The target is cytidylate kinase from Eubacteriales.

Target sequence: MIITIARQCGCGGHEVARILANKLGMELFDKKKLLEEANQLGQAEEHSNFFNEVPINSLLYGIAMGFGNTKPMDKSLKLVKAITENKDAIIIGRCANIIYKDSKDVTSVYLFADKEFRIKYLMERDGISEKEAEKYIKEVDEKRTSFHKYCTDTVWGDAKEYQLCLDTGKIGFEKTAELIMNYINAKKES

Starting minibinder sequence: MSLDTRFLVKHLLKYVKILQAEYERTGKADLNLVNQGLAYFRDAGIGAAGDEDYEGYKSGKAFFDELYRIFASKPPEEAFKEAIEKIEKKLQ

A model of the two together, with the target as the first chain:
Amino acid sequence: MIITIARQCGCGGHEVARILANKLGMELFDKKKLLEEANQLGQAEEHSNFFNEVPINSLLYGIAMGFGNTKPMDKSLKLVKAITENKDAIIIGRCANIIYKDSKDVTSVYLFADKEFRIKYLMERDGISEKEAEKYIKEVDEKRTSFHKYCTDTVWGDAKEYQLCLDTGKIGFEKTAELIMNYINAKKES
Amino acid sequence: MSLDTRFLVKHLLKYVKILQAEYERTGKADLNLVNQGLAYFRDAGIGAAGDEDYEGYKSGKAFFDELYRIFASKPPEEAFKEAIEKIEKKLQ
């Protein structure tokens, strides 16, 4: 079973994913875990632009990383699938909703919250100012939007690209995880 | 330092050394290529930090701000030497 979680910066998406992993006994594949798995396969460096969420660069940047280190995005998406497809996996980001778009046993989720909630969450989590949190949110979400479009030619956070979209700021992280589980159970019982 | 940050800094070092070698060969420094490369690797640093590592995001931005300052304020020979030393130190 595969669950994909895309999320806005500061909506608590990683915390929801952790709760869900614990409740379902599933393995959590965040960026760190995916990168560790790719490294064990000897492929982390050659896919570094994908893990750093930057496009395959111009010829000049390609020279610095070498052609063997600048892979087409299709190969990076296939690597994520190869790492996760034979596991009960919760995958955070990495265009996973598109990687698994045509898969039988996938639940794709998009998590969001009001900007004021996300700023407050980051202020509390990281001990930073409102201005610092606002700048951080803007830069991360803009990068995710641009990279997702680059990799998939689809719109990050477009409701039609996900089976379930939830506002974590309205219901909290525990209830968000429970709703995801209820949705999965409803699909099995239908 | 995370593994993806280590790869980023390794690739940045290679890029800057290539531009230094071109400067040494031609006597001409292309500051537009320097700044375009710094912008690319700075964006990679934001992606490496993601939304789970604010301290990595902040320190990464400070590191690239310093590199921009070096190339903006110093002659090319000195700028390349100092930038490479700072990048090498970060790898250690």
């Amino acid at each position: 079973m595969i669950i994909t979680i895309a999320r806005q910066c500061g909506c608590g998406g990683h915390e929801v994913a952790r709760i869900l992993a614990n409740k379902l006994g599933m393995e959590l594949f965040d960026k760190k875990k995916l990168l560790e798995e790719a490294n064990q396969l000897g492929q982390a460096e050659e896919h570094s632009n994908f893990f750093n969420e930057v496009p395959i660069n111009s010829l000049l940047y390609g020279i610095a990383m070498g052609f063997g280190n600048t892979k087409p995005m299709d190969k990076s998406l296939k690597l994520v699938k190869a790492i996760t497809e034979n596991k009960d996996a919760i995958i955070i980001g990495r265009c996973a909703n598109i990687i698994y778009k045509d898969s039988k046993d996938v639940t794709s989720v998009y998590l969001f919250a009001d900007k004021e909630f996300r700023i407050k969450y980051l202020m509390e989590r990281d001990g930073i100012s409102e201005k610092e949190a606002e700048k951080y949110i803007k830069e991360v979400d803009e990068k995710r939007t641009s990279f997702h479009k680059y990799c998939t030619d689809t719109v990050w956070g477009d409701a039609k690209e996900y089976q379930l979209c939830l506002d974590t700021g309205k219901i909290g992280f525990e209830k968000t995880a429970e709703l995801i589980m209820n949705y999965i159970n409803a699909k099995k019982e239908s | 330092m995370s593994l993806d940050t280590r790869f980023l800094v390794k690739h940045l070092l290679k890029y800057v050394k290539i531009l230094q070698a071109e400067y040494e060969r031609t006597g001409k420094a292309d500051l537009n290529l320097v700044n375009q490369g710094l912008a690319y690797f700075r964006d990679a640093g934001i992606g490496a930090a993601g939304d789970e590592d604010y301290e990595g995001y902040k320190s990464g931005k400070a590191f690239f701000d310093e590199l921009y300052r070096i190339f903006a304020s110093k002659p090319p020979e000195e700028a390349f030497k100092e930038a490479i030393e700072k990048i090498e130190k970060k790898l250690q």

Every structure and binding effect described here is predicted by computation, not measured.

## Trial 1: Gly47

Glutamate in place of Gly47 is predicted to render the binder far less potent at binding the target. In the starting design, this helix 2 glycine hydrogen-bonds through its backbone to the target's Lys31. The variant cannot be placed reliably on the target, so its contacts are unknown. Glycine has no side chain, and a long, charged one may simply not fit here. The starting design remains the running best.

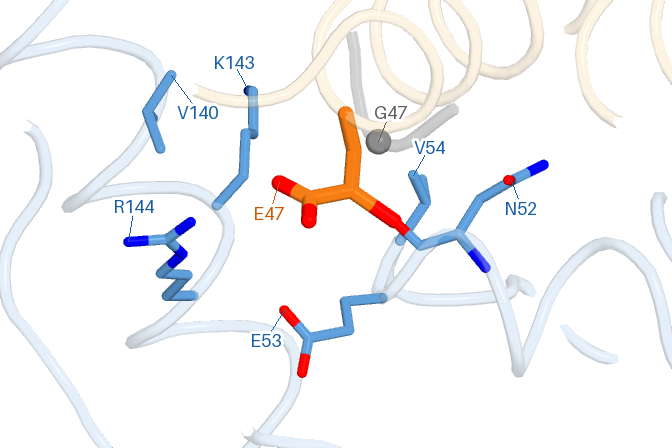
Glutamate (orange) in place of the binder's Gly47 (gray), with target residues in blue, including Asn52, Glu53, Lys143 and Arg144. Here and below, any dashes link polar atoms that lie close in one sampled model; the text follows the consensus of the predictions, so the two can differ.

## Trial 2: Tyr40

With arginine in place of Tyr40 in helix 2, predicted binding falls. The tyrosine rests against the target's Val54 and Asn57 and hydrogen-bonds to the backbone of its Pro55. No dependable bound arrangement emerges with arginine, whose flexible, charged chain is probably a poor substitute for a rigid ring. Tyrosine stays.

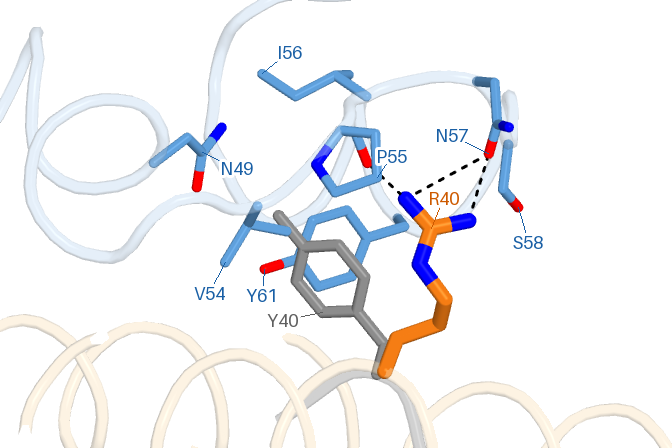
Arginine in place of the binder's Tyr40, with target residues including Val54, Pro55, Asn57 and Tyr61.

## Trial 3: Lys14, Gly47 and Glu52

Once tyrosine is put in place of Lys14, arginine in place of Gly47 and tyrosine in place of Glu52, the modelled interaction is severely undermined. The original residues, in helix 1, helix 2 and a loop, contact the target at Ala64, at Lys31, and at His14 and Arg125, respectively. The variant's position is uncertain, and no single replacement can be blamed, although the result again fits a shortage of room at position 47. None is kept.

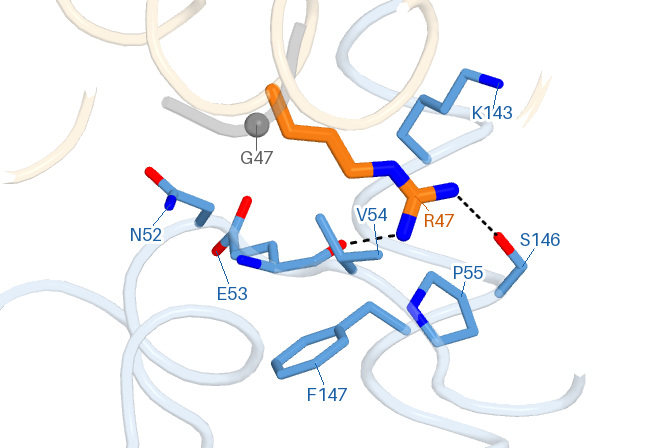
Arginine in place of the binder's Gly47, with target residues including Glu53, Val54, Lys143 and Phe147.

## Trial 4: His11

Phenylalanine in place of His11 makes the binder less potent in the prediction. The helix 1 histidine hydrogen-bonds to the target's Glu45 and lies against its Met65. Phenylalanine touches both, but its ring has no nitrogen to make the hydrogen bond. Elsewhere, bonds to the target's Pro55 and Lys143 disappear while one to its Gly10 appears. Ring shape alone seems insufficient here, and histidine is retained.

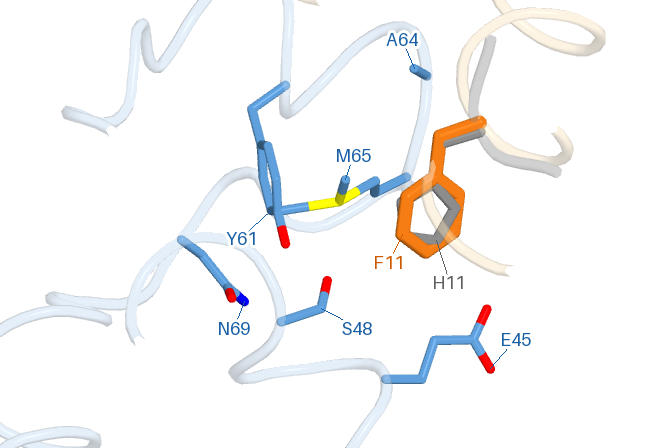
Phenylalanine in place of the binder's His11, with target residues including Glu45, Ser48 and Met65.

## Trial 5: Asp43

With glutamine in place of Asp43 in helix 2, computed binding stays about level. The backbone hydrogen bond to the target's Lys143 survives, as main-chain contacts often do when a side chain changes, but contact with its Val54 goes. The binder's Tyr40 gains a hydrogen bond to target Asn49, while the binder's Lys61 loses its salt bridge to target Glu139. These shifts may offset one another. The running best is unchanged.

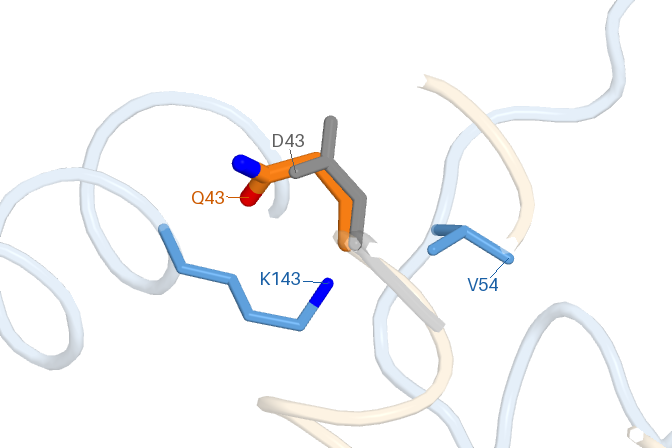
Glutamine in place of the binder's Asp43, beside the target's Val54 and Lys143.

## Trial 6: Glu52

Once glutamine stands in place of Glu52, the predicted interaction is greatly strengthened. The glutamate, in the loop between helices 2 and 3, touches the target's His14 and forms a salt bridge with its Arg125. Glutamine keeps only the first contact, so the contacts do not explain the gain. One possibility is that drawing a charged group out of water costs more than this salt bridge repays, a cost that a neutral amide of similar shape reduces. This variant becomes the running best.

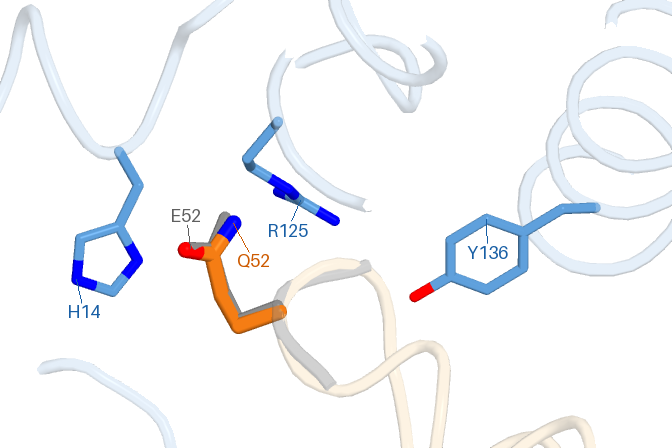
Glutamine in place of the binder's Glu52, with the target's His14, Arg125 and Tyr136.

## Trial 7: Tyr57

Leucine in place of Tyr57 is expected to leave the binder far less potent. This helix 3 tyrosine lies against the target's Tyr136 and Glu139 and hydrogen-bonds to the latter. The leucine variant yields no trustworthy complex. Leucine is hydrophobic but offers neither a flat ring nor a hydroxyl, and either absence could matter. The replacement is discarded.

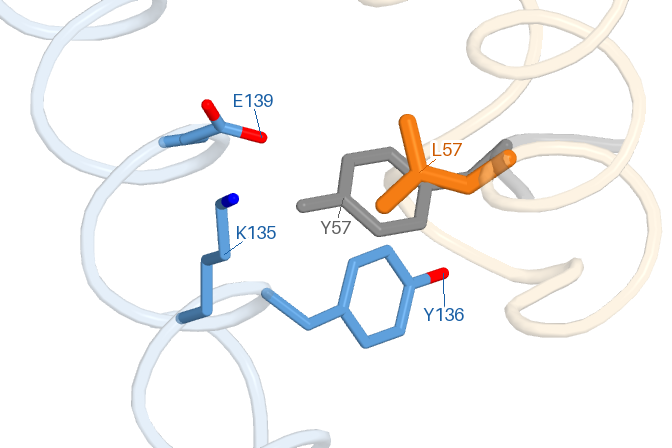
Leucine in place of the binder's Tyr57, overlaid on the earlier design's pose, with the target's Lys135, Tyr136 and Glu139.

## Trial 8: Ile18, Asp43 and Asp65

With valine in place of Ile18, glutamine in place of Asp43 and asparagine in place of Asp65, predicted binding rises. In helix 1, the smaller valine preserves contact with the target's Ile63. Asp43 has by now acquired a salt bridge to target Lys143. Glutamine trades this for a hydrogen bond and packing against the same lysine, keeping the backbone bond but leaving target Val54. Position 65, in helix 3, makes no consistent contact before or after.

Gln43 alone makes little difference in trial 5, on an earlier design, so the credit cannot be assigned. All three replacements enter the running best.

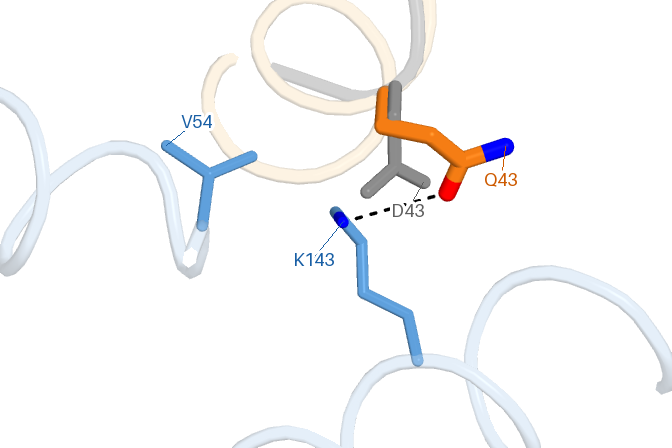
Glutamine in place of the binder's Asp43, with the target's Val54 and Lys143.

## Trial 9: Ala44, Tyr57 and Lys61

Once the binder has histidine in place of Ala44, valine in place of Tyr57 and phenylalanine in place of Lys61, the computed interaction is badly weakened. The small helix 2 alanine fits against the target's Asn52 and Val54, while Tyr57 and Lys61 both bond to target Glu139. The new contacts cannot be determined, but neither valine nor phenylalanine can supply those polar bonds, and histidine may crowd its neighbours. The running best stands.

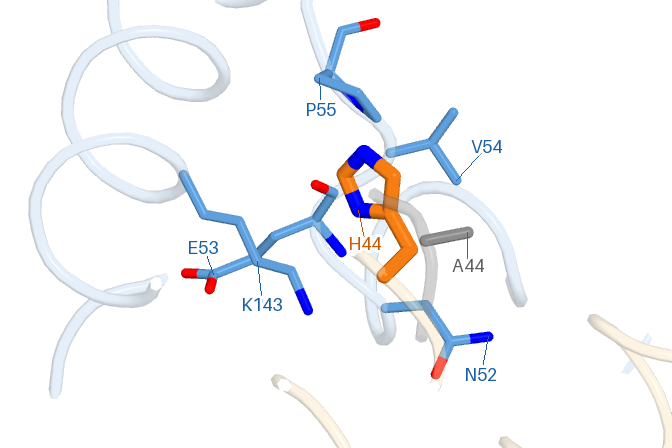
Histidine in place of the binder's Ala44, with target residues including Asn52, Glu53 and Val54.

## Trial 10: Gly47 again

Glutamate in place of Gly47, now made in the current running best, renders the binder far less potent in the model. Glycine's backbone still bonds to the target's Lys31, and the glutamate variant again has no credible placement. The intervening replacements apparently do nothing to accommodate it, so glycine stays.

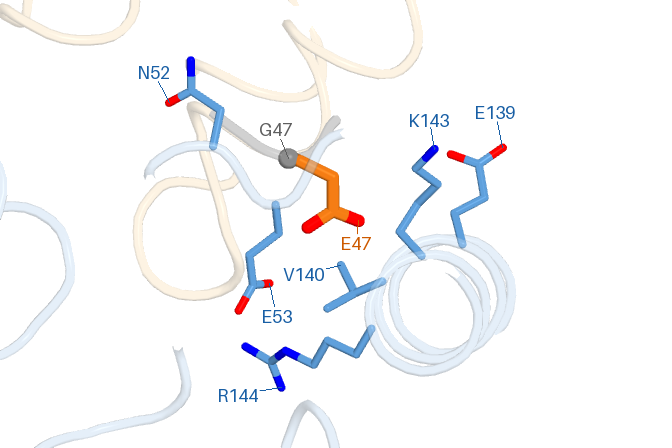
Glutamate in place of the binder's Gly47, with target residues including Glu53, Val140, Lys143 and Arg144.

## Trial 11: Asp4, Phe7 and Gln43

With glutamine in place of Asp4, histidine in place of Phe7 and tryptophan in place of Gln43, modelled binding falls sharply. In helix 1, Gln4 still touches the target's Leu35 but lacks the charge for a salt bridge to its Lys31. Phe7 covers target Ala44, Glu45 and Ser48, whereas His7 reaches only Glu45. Trp43 adds contact with target Glu142 but loses the side-chain hydrogen bond to Lys143.

The binder's Lys10 and His11 also lose their bonds to target Glu45. New contacts with target Glu139 appear not to compensate, and the set is dropped.

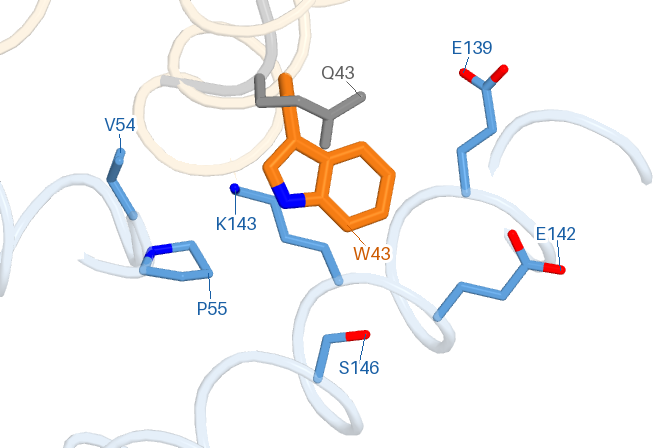
Tryptophan in place of the binder's Gln43, with target residues including Val54, Glu142 and Lys143.

## Trial 12: Phe7, Gln52 and Tyr54

Once valine is put in place of Phe7, isoleucine in place of Gln52 and lysine in place of Tyr54, the predicted interaction is greatly undermined. Phe7 meets the target helix around Glu45, Gln52 touches target His14, and Tyr54 in helix 3 lies across target Asp126, Ile128 and Tyr136. Removing two broad rings plausibly costs packing, but the complex is too uncertain to confirm this. None is carried forward.

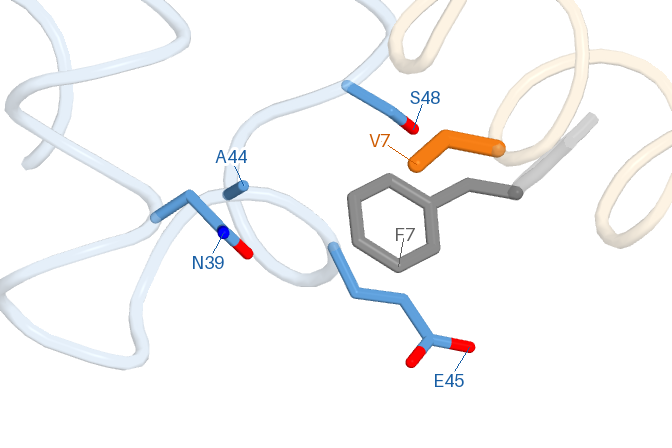
Valine in place of the binder's Phe7, with the target's Asn39, Ala44, Glu45 and Ser48.

## Trial 13: Leu3, Val18 and Ala44

Valine in place of Leu3, phenylalanine in place of Val18 and leucine in place of Ala44 are together predicted to make the binder much less potent. Leu3 in helix 1 contacts the target's Leu35 and Asn39, but the shorter valine only grazes Asn39. Phe18 retains target Ile63, and Leu44 keeps target Val54 while exchanging Asn52 for Asn49.

The binder's Tyr40 and Gln43 lose their hydrogen bonds, suggesting that added bulk displaces helix 2, though the cause is not isolated. The running best is retained.

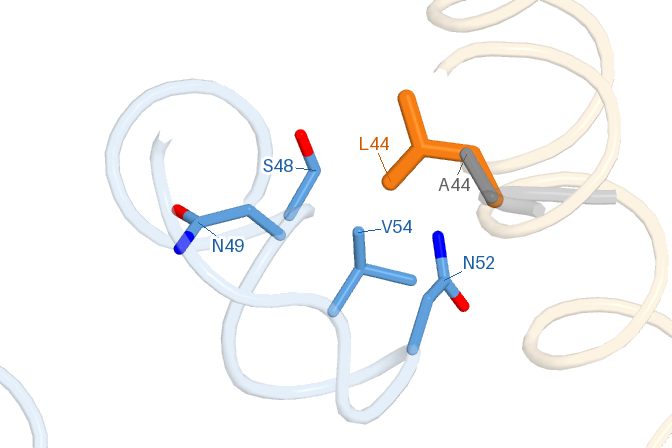
Leucine in place of the binder's Ala44, with the target's Ser48, Asn49, Asn52 and Val54.

## Trial 14: His11, Gln36 and Tyr57

With methionine in place of His11, tryptophan in place of Gln36 and glutamine in place of Tyr57, expected binding drops steeply. His11 and Tyr57 hydrogen-bond to the target's Glu45 and Glu139, respectively, while Gln36 in helix 2 merely brushes target Leu60. No clear binding geometry emerges. Earlier single replacements make positions 11 and 57 likely contributors, without clearing the tryptophan. All three are set aside.

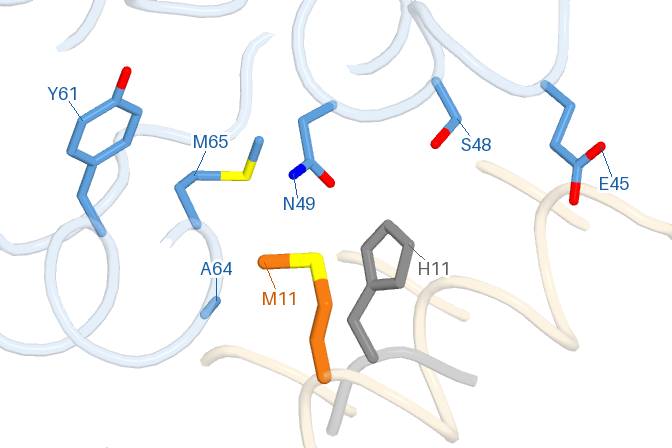
Methionine in place of the binder's His11, with target residues including Glu45, Tyr61 and Met65.

## Trial 15: Asp4, Tyr40 and Lys61

Once the binder carries serine in place of Asp4, phenylalanine in place of Tyr40 and asparagine in place of Lys61, the modelled interaction is much weaker. The neutral Ser4 and Asn61 give up salt bridges to the target's Lys31 and Glu139. Tyr40 touches target Val54, Asn57, Leu60 and Tyr61 and bonds to the Pro55 backbone, whereas phenylalanine keeps only Val54. The hydroxyl may hold the ring in position, though its share of the loss is unknown. These replacements are not kept.

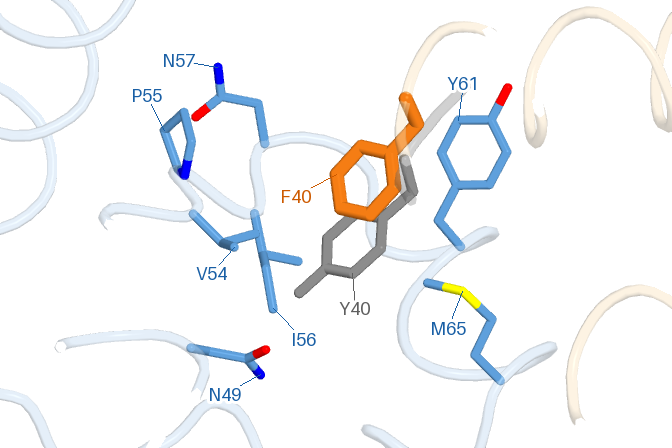
Phenylalanine in place of the binder's Tyr40, with target residues including Val54, Pro55, Asn57 and Tyr61.

## The resulting design

The best design overall comes from trial 8. It carries Val18, Gln43, Gln52 and Asn65, has a confidently modelled interface, and is predicted to bind far better than the start.

Final sequence: MSLDTRFLVKHLLKYVKVLQAEYERTGKADLNLVNQGLAYFRQAGIGAAGDQDYEGYKSGKAFFNELYRIFASKPPEEAFKEAIEKIEKKLQ

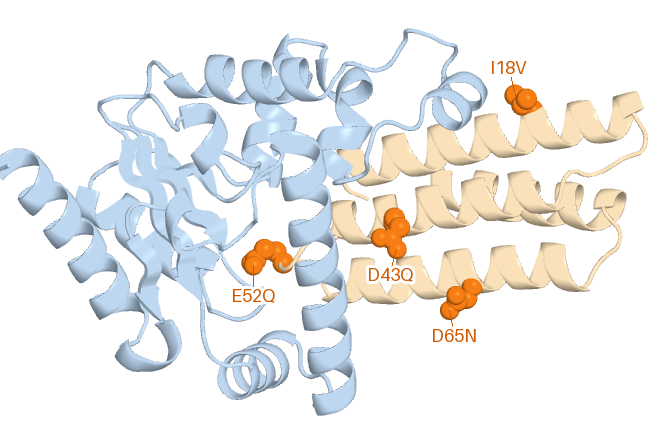
The final complex, with the target pale blue, the binder pale orange and side chains that differ from the start as orange spheres.

The predictions favor a neutral amide at binder position 52, the only gain traced to a single replacement. They also favor rings that can hydrogen-bond: His11 toward target Glu45, Tyr40 toward the target's Pro55 backbone, and Tyr57 toward target Glu139. Position 47 is best left as glycine.

Combined replacements more tentatively support the binder's small Ala44, aromatic Phe7 and Tyr54, and charged Asp4 and Lys61, with glutamine acceptable at position 43. Its Asp51 forms salt bridges to target Arg7 and Arg144 and looks important, but is untested. The changes to avoid, by these predictions, are long charged side chains at position 47, probably bulk at position 44, and substitutes that keep a ring's hydrophobic character while discarding its hydrogen bond.